# Changes to a minibinder against ClpS

The target is the ATP-dependent Clp protease adapter protein ClpS from Roseibium.

Target sequence: MSDTNLKPRTKPRIKAERPKLYRVVLLNDDFTPREFVVMVLKGEFRLDSSQAEIVMLTAHQKGACVVSVYPKDVAETKADRAVAAAQKHGYPLQFTVEPEE

Starting binder sequence: MSEARRKGVRAARFLGKLIQKLRQGKYEEFGMSLEELETEVREALEDMLAALKEMGKDTPSAIERQRAEAERALELIEEAQ

This is the structural model for those sequences.
């Protein structure tokens, strides 16, 4: 009975099995031209024209609209790049990142 | 685009960037004192409201959004002091 450690113990890898997802949210503002908003949505977030128009109009109507969902670092990188592009053109366009849950 | 519109767009951009930097504790990147920044925030609000009026978009809700943004910046400036 006393054969201790008859076999090595293995521990399963206990990590989050998939990355937590974050949503990028477009915020309405009263100064950025609608055409520019659509361009950013298509270029950075790869929405097609129909999707981009819907997101832009929804943000206008409701104050905000979810653009897309990504792992945290991807969401933050894309939101930062979109904001930087707007700042380079002199516009106040903003995106936020929040946990999807 | 009229001069009023251009000033309002610049003001909105400045205010958004200032709030971002204040939350990060990096307002010094503007090269201005907190007192100077407070003055700039109040002027930015005036420019944004004038731009909305010029654009015909000065609804009560739009006006309140600009005021709320300016108040947010002023609160962060006060907290930084």
């Amino acid at each position: 009975m006393s054969d201790t450690n008859l076999k090595p113990r293995t521990k399963p890898r206990i990590k989050a099995e998939r990355p937590k997802l974050y949503r990028v949210v477009l915020l309405n503002d009263d100064f950025t031209p609608r055409e520019f908003v659509v361009m950013v949505l298509k270029g950075e977030f790869r929405l097609d024209s129909s999707q981009a128009e819907i997101v832009m109009l929804t943000a206008h109507q409701k104050g905000a609209c979810v653009v897309s969902v990504y792992p945290k670092d991807v969401a933050e990188t894309k939101a930062d790049r979109a904001v930087a592009a707007a700042q380079k053109h002199g516009y106040p366009l903003q995106f936020t990142v929040e946990p999807e849950e | 685009m009229s001069e009023a519109r251009r000033k309002g767009v610049r003001a909105a951009r400045f205010l958004g960037k200032l709030i971002q930097k204040l939350r990060q504790g990096k307002y010094e990147e503007f090269g201005m004192s907190l007192e100077e920044l407070e003055t700039e925030v109040r002027e930015a609000l005036e420019d944004m409201l004038a731009a909305l009026k010029e654009m015909g978009k000065d609804t009560p809700s739009a006006i309140e959004r600009q005021r709320a943004e300016a108040e947010r910046a002023l609160e962060l400036i006060e907290e930084a002091q």

Every structure here, and any gain, loss or neutral effect, is a computed estimate rather than a measurement.

## 1. R13K+L52R

With R13K+L52R, predicted affinity decreases from that of the starting design, which remains the parent. In the parent, Arg13 on helix 1 grazes the target's Gln87, Gly90, Tyr91 and Pro92, while Leu52 on helix 3 rests against the target's Phe31. The variant has no reliable bound structure. Placing a charge beside that nonpolar ring may be the problem, but the two changes are not separated.

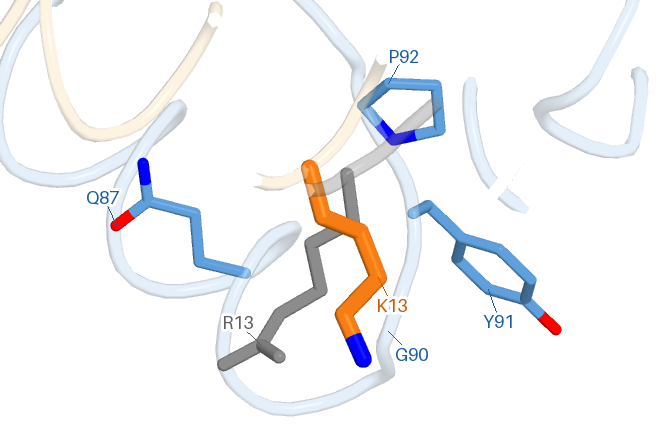
R13K is shown with the old side chain in gray, the new one in orange, and target residues Gln87, Gly90, Tyr91 and Pro92 in blue. In every panel, a dashed line is a polar contact in that particular model; the description keeps to bonds found in a majority of the models.

## 2. G8N+R13K

G8N+R13K gives a poorer predicted binder, and the parent stays. The binder's Gly8, on helix 1, lies just within reach of the target's Phe31, so asparagine could crowd that spot. However, the variant cannot be placed with confidence, and Lys13, shared with step 1, could also be responsible.

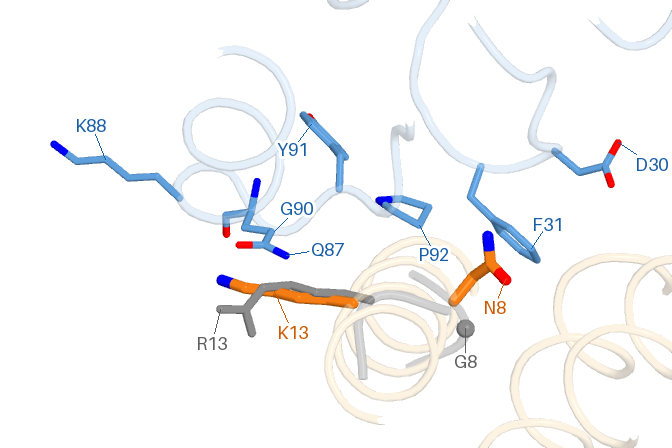
G8N+R13K is laid onto the parent's pose, with target residues Asp30, Phe31, Gln87, Lys88, Gly90, Tyr91 and Pro92.

## 3. V9F+R13V

V9F+R13V increases predicted affinity and becomes the parent. On helix 1, Val9 meets the target's Phe31 and Tyr91; Phe9 keeps those partners and adds Gly90 and Pro92. The larger ring plausibly spans these two target loops better. The binder's Val13 settles against Pro92, replacing the arginine's glancing contacts. This step alone cannot apportion the gain.

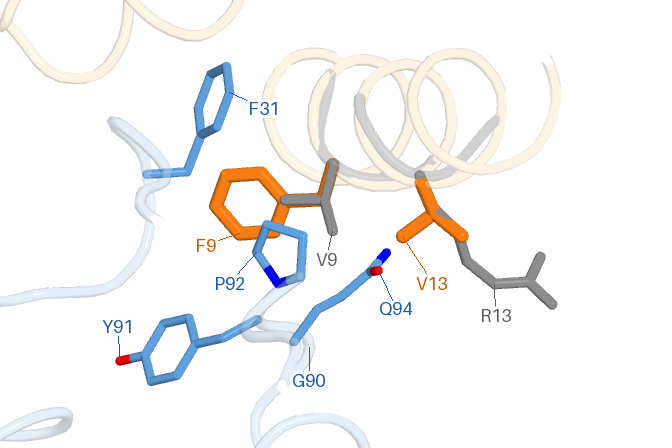
V9F+R13V is shown with the old binder laid onto the new pose, near target residues Phe31, Gly90, Tyr91, Pro92 and Gln94.

## 4. F9L+M48Y

The F9L+M48Y variant is expected to be a weaker binder and is set aside. The parent's Phe9 and its helix 3 residue Met48 both lie against the target's Phe31. Leucine gives up a flat aromatic face, while tyrosine replaces a flexible chain with a bulky, polar-tipped ring. Either might spoil the fit, but the modelled complex is too uncertain to tell.

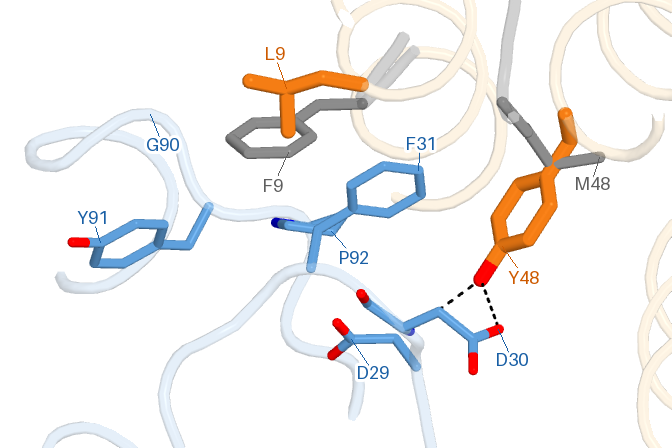
F9L+M48Y appears with target residues Asp29, Asp30, Phe31, Gly90, Tyr91 and Pro92.

## 5. M48I+L52F+R65F

M48I+L52F+R65F decreases predicted affinity sharply, so the parent is kept. Its Met48 and Leu52 contact the target's Phe31, and its Arg65, on helix 4, forms a salt bridge with the target's Asp30. Phenylalanine cannot make that bridge, and the other replacements, though hydrophobic, have different shapes from the originals. No dependable pose emerges, and any of the three may contribute.

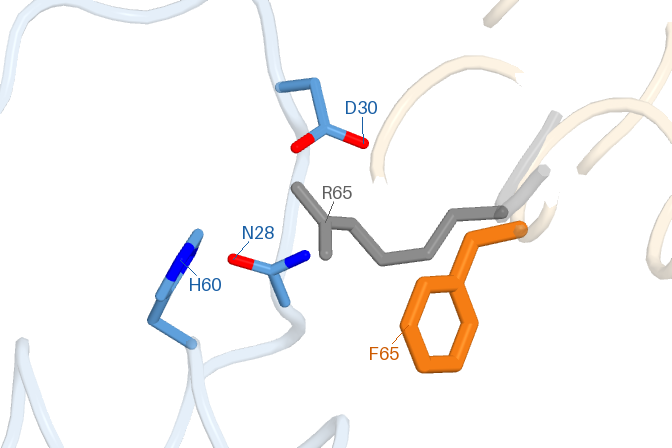
R65F is overlaid on the parent's pose beside target residues Asn28, Asp30 and His60.

## 6. V13R

V13R yields a far better predicted binder, which becomes the parent. Val13 leans only on the target's Pro92, whereas the restored arginine also extends to Gln87 on a target helix. Its long chain and polar tip seem suited to that pair. Further along helix 1, the binder's Gln20 gains a hydrogen bond to the target's Gln94.

This design differs from the start only by V9F, which isolates the benefit of Phe9. Step 3 therefore improves despite R13V: a helpful change can hide a harmful companion.

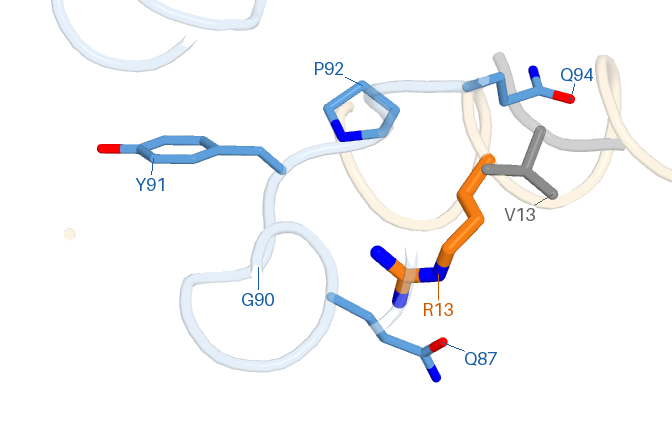
V13R is shown among target residues Gln87, Gly90, Tyr91, Pro92 and Gln94.

## 7. R5Y

After R5Y, the design is expected to be a much weaker binder, and Arg5 stays. Neither side chain at this helix 1 position makes lasting contact with the target, yet the hydrogen bond from the binder's Gln20 to the target's Gln94 disappears. Local contacts do not explain the result; an indirect effect on the helix or on overall charge is possible.

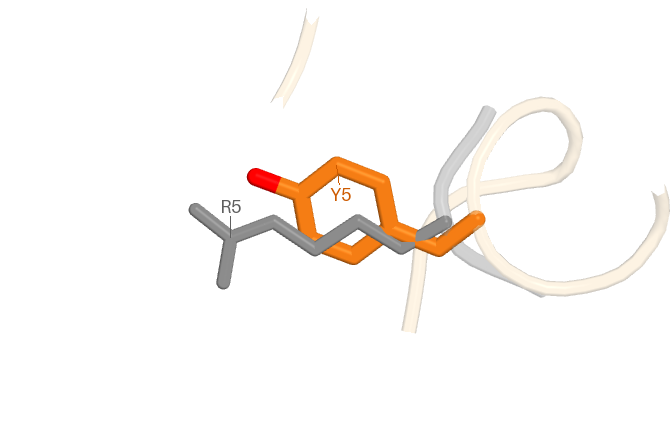
R5Y is shown with no target residue close enough to be drawn.

## 8. Q66N

Q66N leaves predicted affinity about the same, and the parent keeps Gln66. Either amide at this helix 4 position hydrogen bonds to the target's Asp30 and sits against its Phe31. The site apparently tolerates a shorter side chain that carries the same polar group.

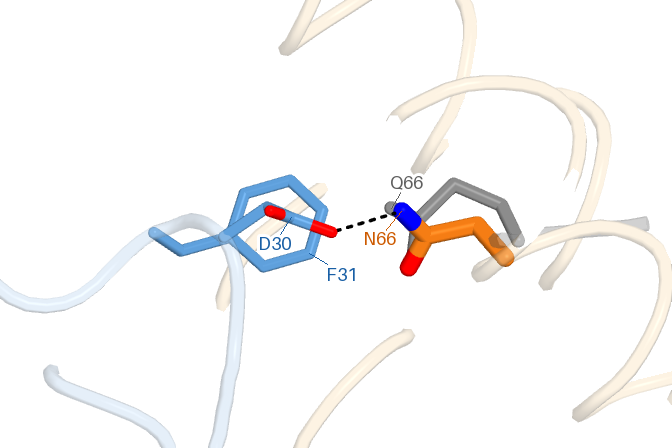
Q66N appears beside target residues Asp30 and Phe31.

## 9. M1Q+F9A

M1Q+F9A makes a far poorer predicted binder and is not carried forward. At the binder's N terminus, Gln1 loses the methionine's faint contact with the target's His89. Ala9 only skims the target's Phe31, Gly90 and Pro92 and no longer reaches Tyr91. The binder's Gln20 also loses its bond to the target's Gln94. Removing the ring is the likelier cause, though this pair cannot establish it.

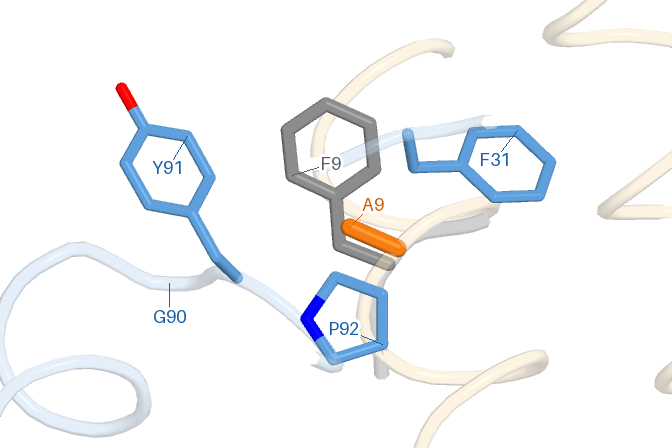
F9A is shown with target residues Phe31, Gly90, Tyr91 and Pro92.

## 10. K17D

Predicted affinity decreases with K17D, so the parent stands. Lys17, on helix 1, only brushes the target's Gln87 and Gln94, while Asp17 makes a hydrogen bond to Gln94. That added bond does not account for the decrease. Aspartate's low helix propensity, or the reversal of charge, may outweigh it.

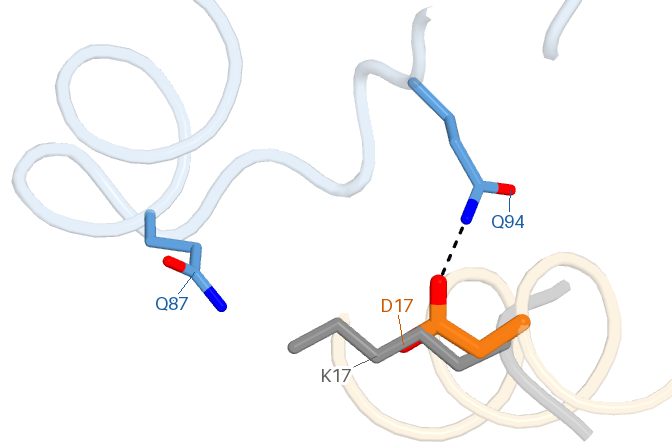
K17D appears near target residues Gln87 and Gln94.

## 11. K17R+L52F+R65I

K17R+L52F+R65I is expected to be a far weaker binder and is dropped. Its placement on the target is uncertain. Arg17 preserves the lysine's charge, but Phe52 enlarges a side chain facing the target's Phe31, and Ile65 cannot pair with the target's Asp30. As in step 5, L52F accompanies the loss of Arg65, so their effects remain entangled.

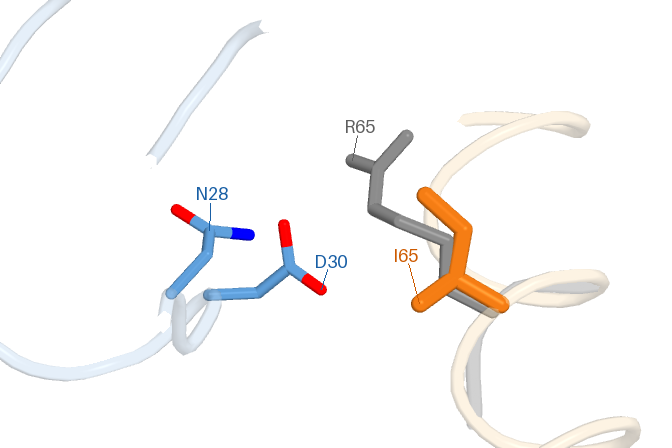
R65I is laid onto the parent's pose, with target residues Asn28 and Asp30.

## 12. F9A

F9A alone causes a large decrease in predicted affinity, and Phe9 is retained. Close packing with the target's Phe31, Gly90, Tyr91 and Pro92 fades or vanishes. The binder's Arg13 also loses its packing against the target's Gln87, and Gln20 its bond to the target's Gln94, suggesting that the ring helps seat much of helix 1. F9A is thus enough to produce a loss like that in step 9.

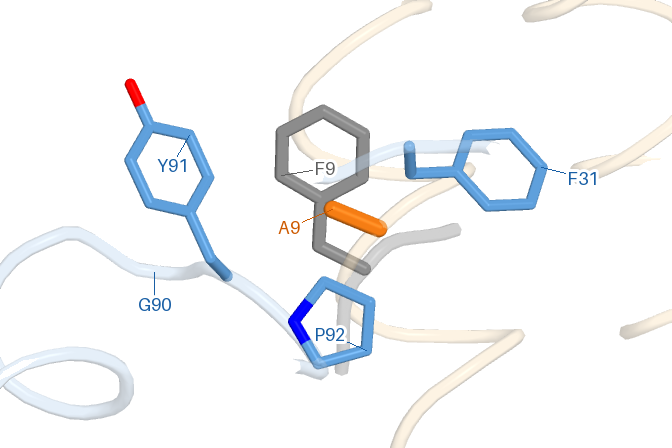
F9A is drawn beside target residues Phe31, Gly90, Tyr91 and Pro92.

## 13. Q20R

The Q20R variant is a poorer predicted binder, leaving the parent in place. Both glutamine and arginine at this helix 1 position hydrogen bond to Gln94 on a target strand, so the contacts offer no clear explanation. The longer, charged side chain may be more costly to hold there.

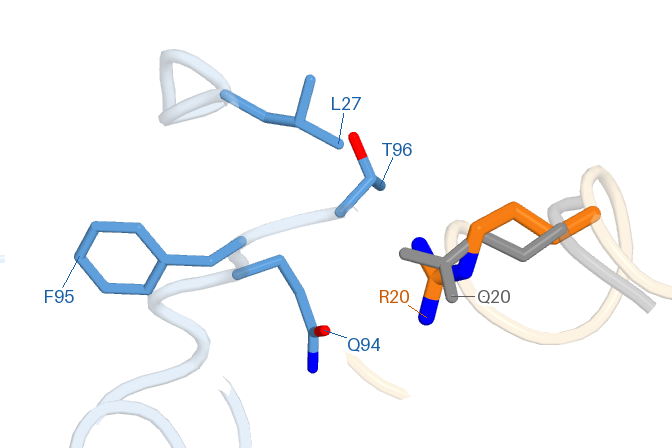
Q20R is shown with target residues Leu27, Gln94, Phe95 and Thr96.

## 14. G16L+S61E+E69R

With G16L+S61E+E69R, predicted affinity increases, and all three changes pass into the new parent. On helix 1, Gly16 scarcely reaches the target's Gln94, whereas Leu16 fits against both Gln94 and Asp29, probably filling a gap.

On helix 4, Glu69 has no lasting target partner. Arg69 hydrogen bonds to the backbone of the target's Asn28 and Asp29, lies along Asp29, and forms a salt bridge with the target's Asp30. A positive side chain should suit this acidic loop. Binder position 61 makes no stable contact as serine or glutamate.

Elsewhere, the binder's Lys17 and Arg65 gain packing against the target's Gln94 and Asp30, respectively, while its Gln20 gives up the bond to Gln94, a bond that is evidently dispensable. Leu16 and Arg69 are plausible contributors, but neither is tested alone.

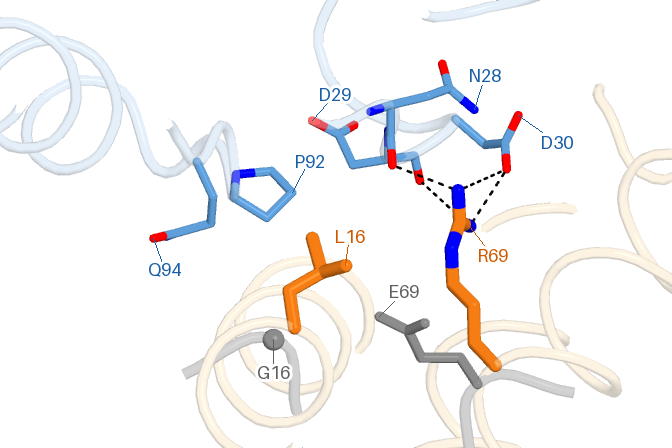
G16L+E69R appears with target residues Asn28, Asp29, Asp30, Pro92 and Gln94.

## 15. R5Y+A12S

R5Y+A12S produces a much poorer predicted binder and is discarded. On helix 1, Ser12 keeps the alanine's contacts with the target's Phe31 and Pro92, and position 5 still has no steady partner. However, the binder's Phe9 loses its packing with the target's Gly90, as does Arg69 with the target's Asp29. A hydroxyl may be unwelcome among nonpolar neighbors, but R5Y alone is very costly in step 7, so the serine's effect is unknown.

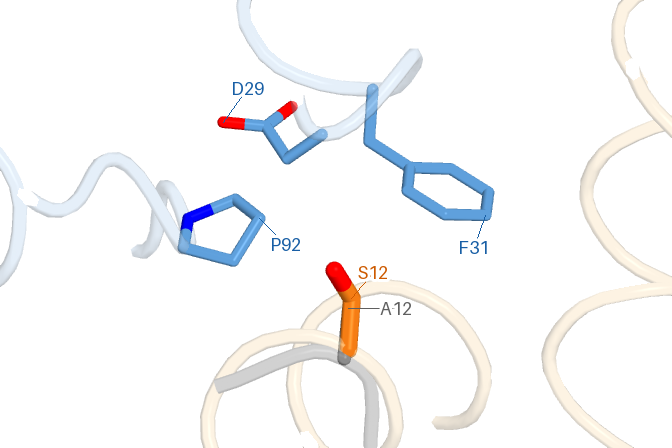
A12S is shown near target residues Asp29, Phe31 and Pro92.

## 16. M55F+R65L+R69V

M55F+R65L+R69V decreases predicted affinity greatly, and the parent is unchanged. Its Met55, on helix 3, contacts the target's Phe31, and its Arg65 and Arg69 both form salt bridges with the target's Asp30. Leucine and valine offer neither charge nor side-chain hydrogen bonds, a likely penalty, and Phe55 may add crowding. The variant has no trustworthy bound structure against which to check either idea.

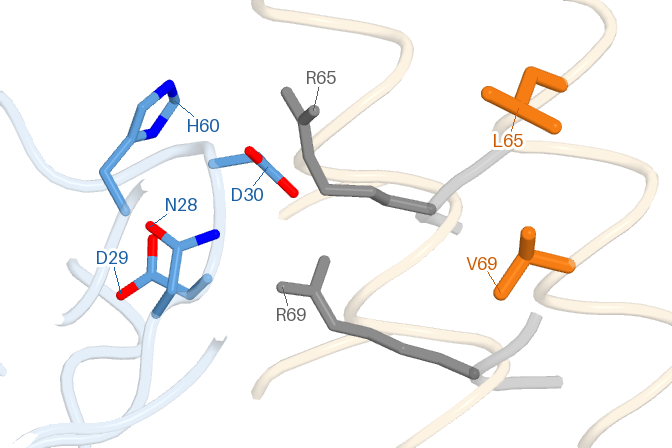
R65L+R69V is overlaid on the parent's pose, with target residues Asn28, Asp29, Asp30 and His60.

## The final design and what the target favors

The best design comes from step 14. It carries V9F+G16L+S61E+E69R and is a far better predicted binder than the start, with a confidently modelled interface.

Final binder sequence: MSEARRKGFRAARFLLKLIQKLRQGKYEEFGMSLEELETEVREALEDMLAALKEMGKDTPEAIERQRARAERALELIEEAQ

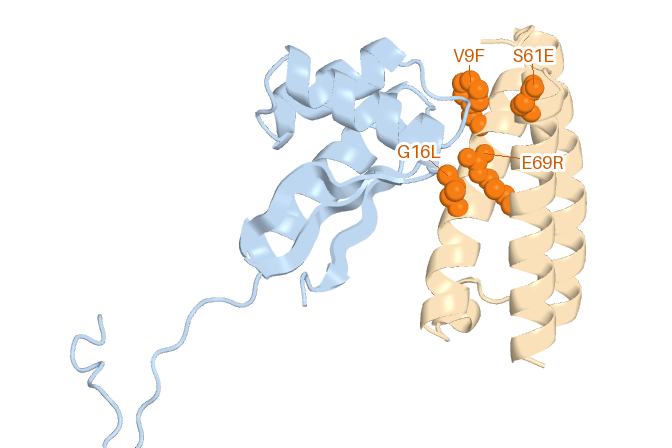
The final complex shows the target in pale blue and the binder in pale orange, with side chains that differ from the start as orange spheres.

The predictions favor a hydrophobic cradle for the target's Phe31, built from the binder's Phe9, Ala12, Met48, Leu52 and Met55. Phenylalanine at position 9 has the clearest support, and it also covers the target loop from Gly90 to Pro92. Along helix 1, Arg13 is preferred to valine, Lys17 to aspartate and Gln20 to arginine. In the final model, Leu16 and Lys17 meet the target's Gln94, and Gln20 rests against the target's Thr96.

Opposite the target's acidic loop, from Asn28 to Asp30, the predictions favor positive charge and hydrogen bonding from helix 4: arginines at positions 65 and 69, and either amide at 66.

They disfavor shrinking Phe9 and replacing Arg5 with tyrosine, even though Arg5 has no steady target contact. On evidence from combined changes only, they also argue against hydrophobic replacements for Arg65 and Arg69, aromatic rings at binder positions 48, 52 and 55, and arginine at 52.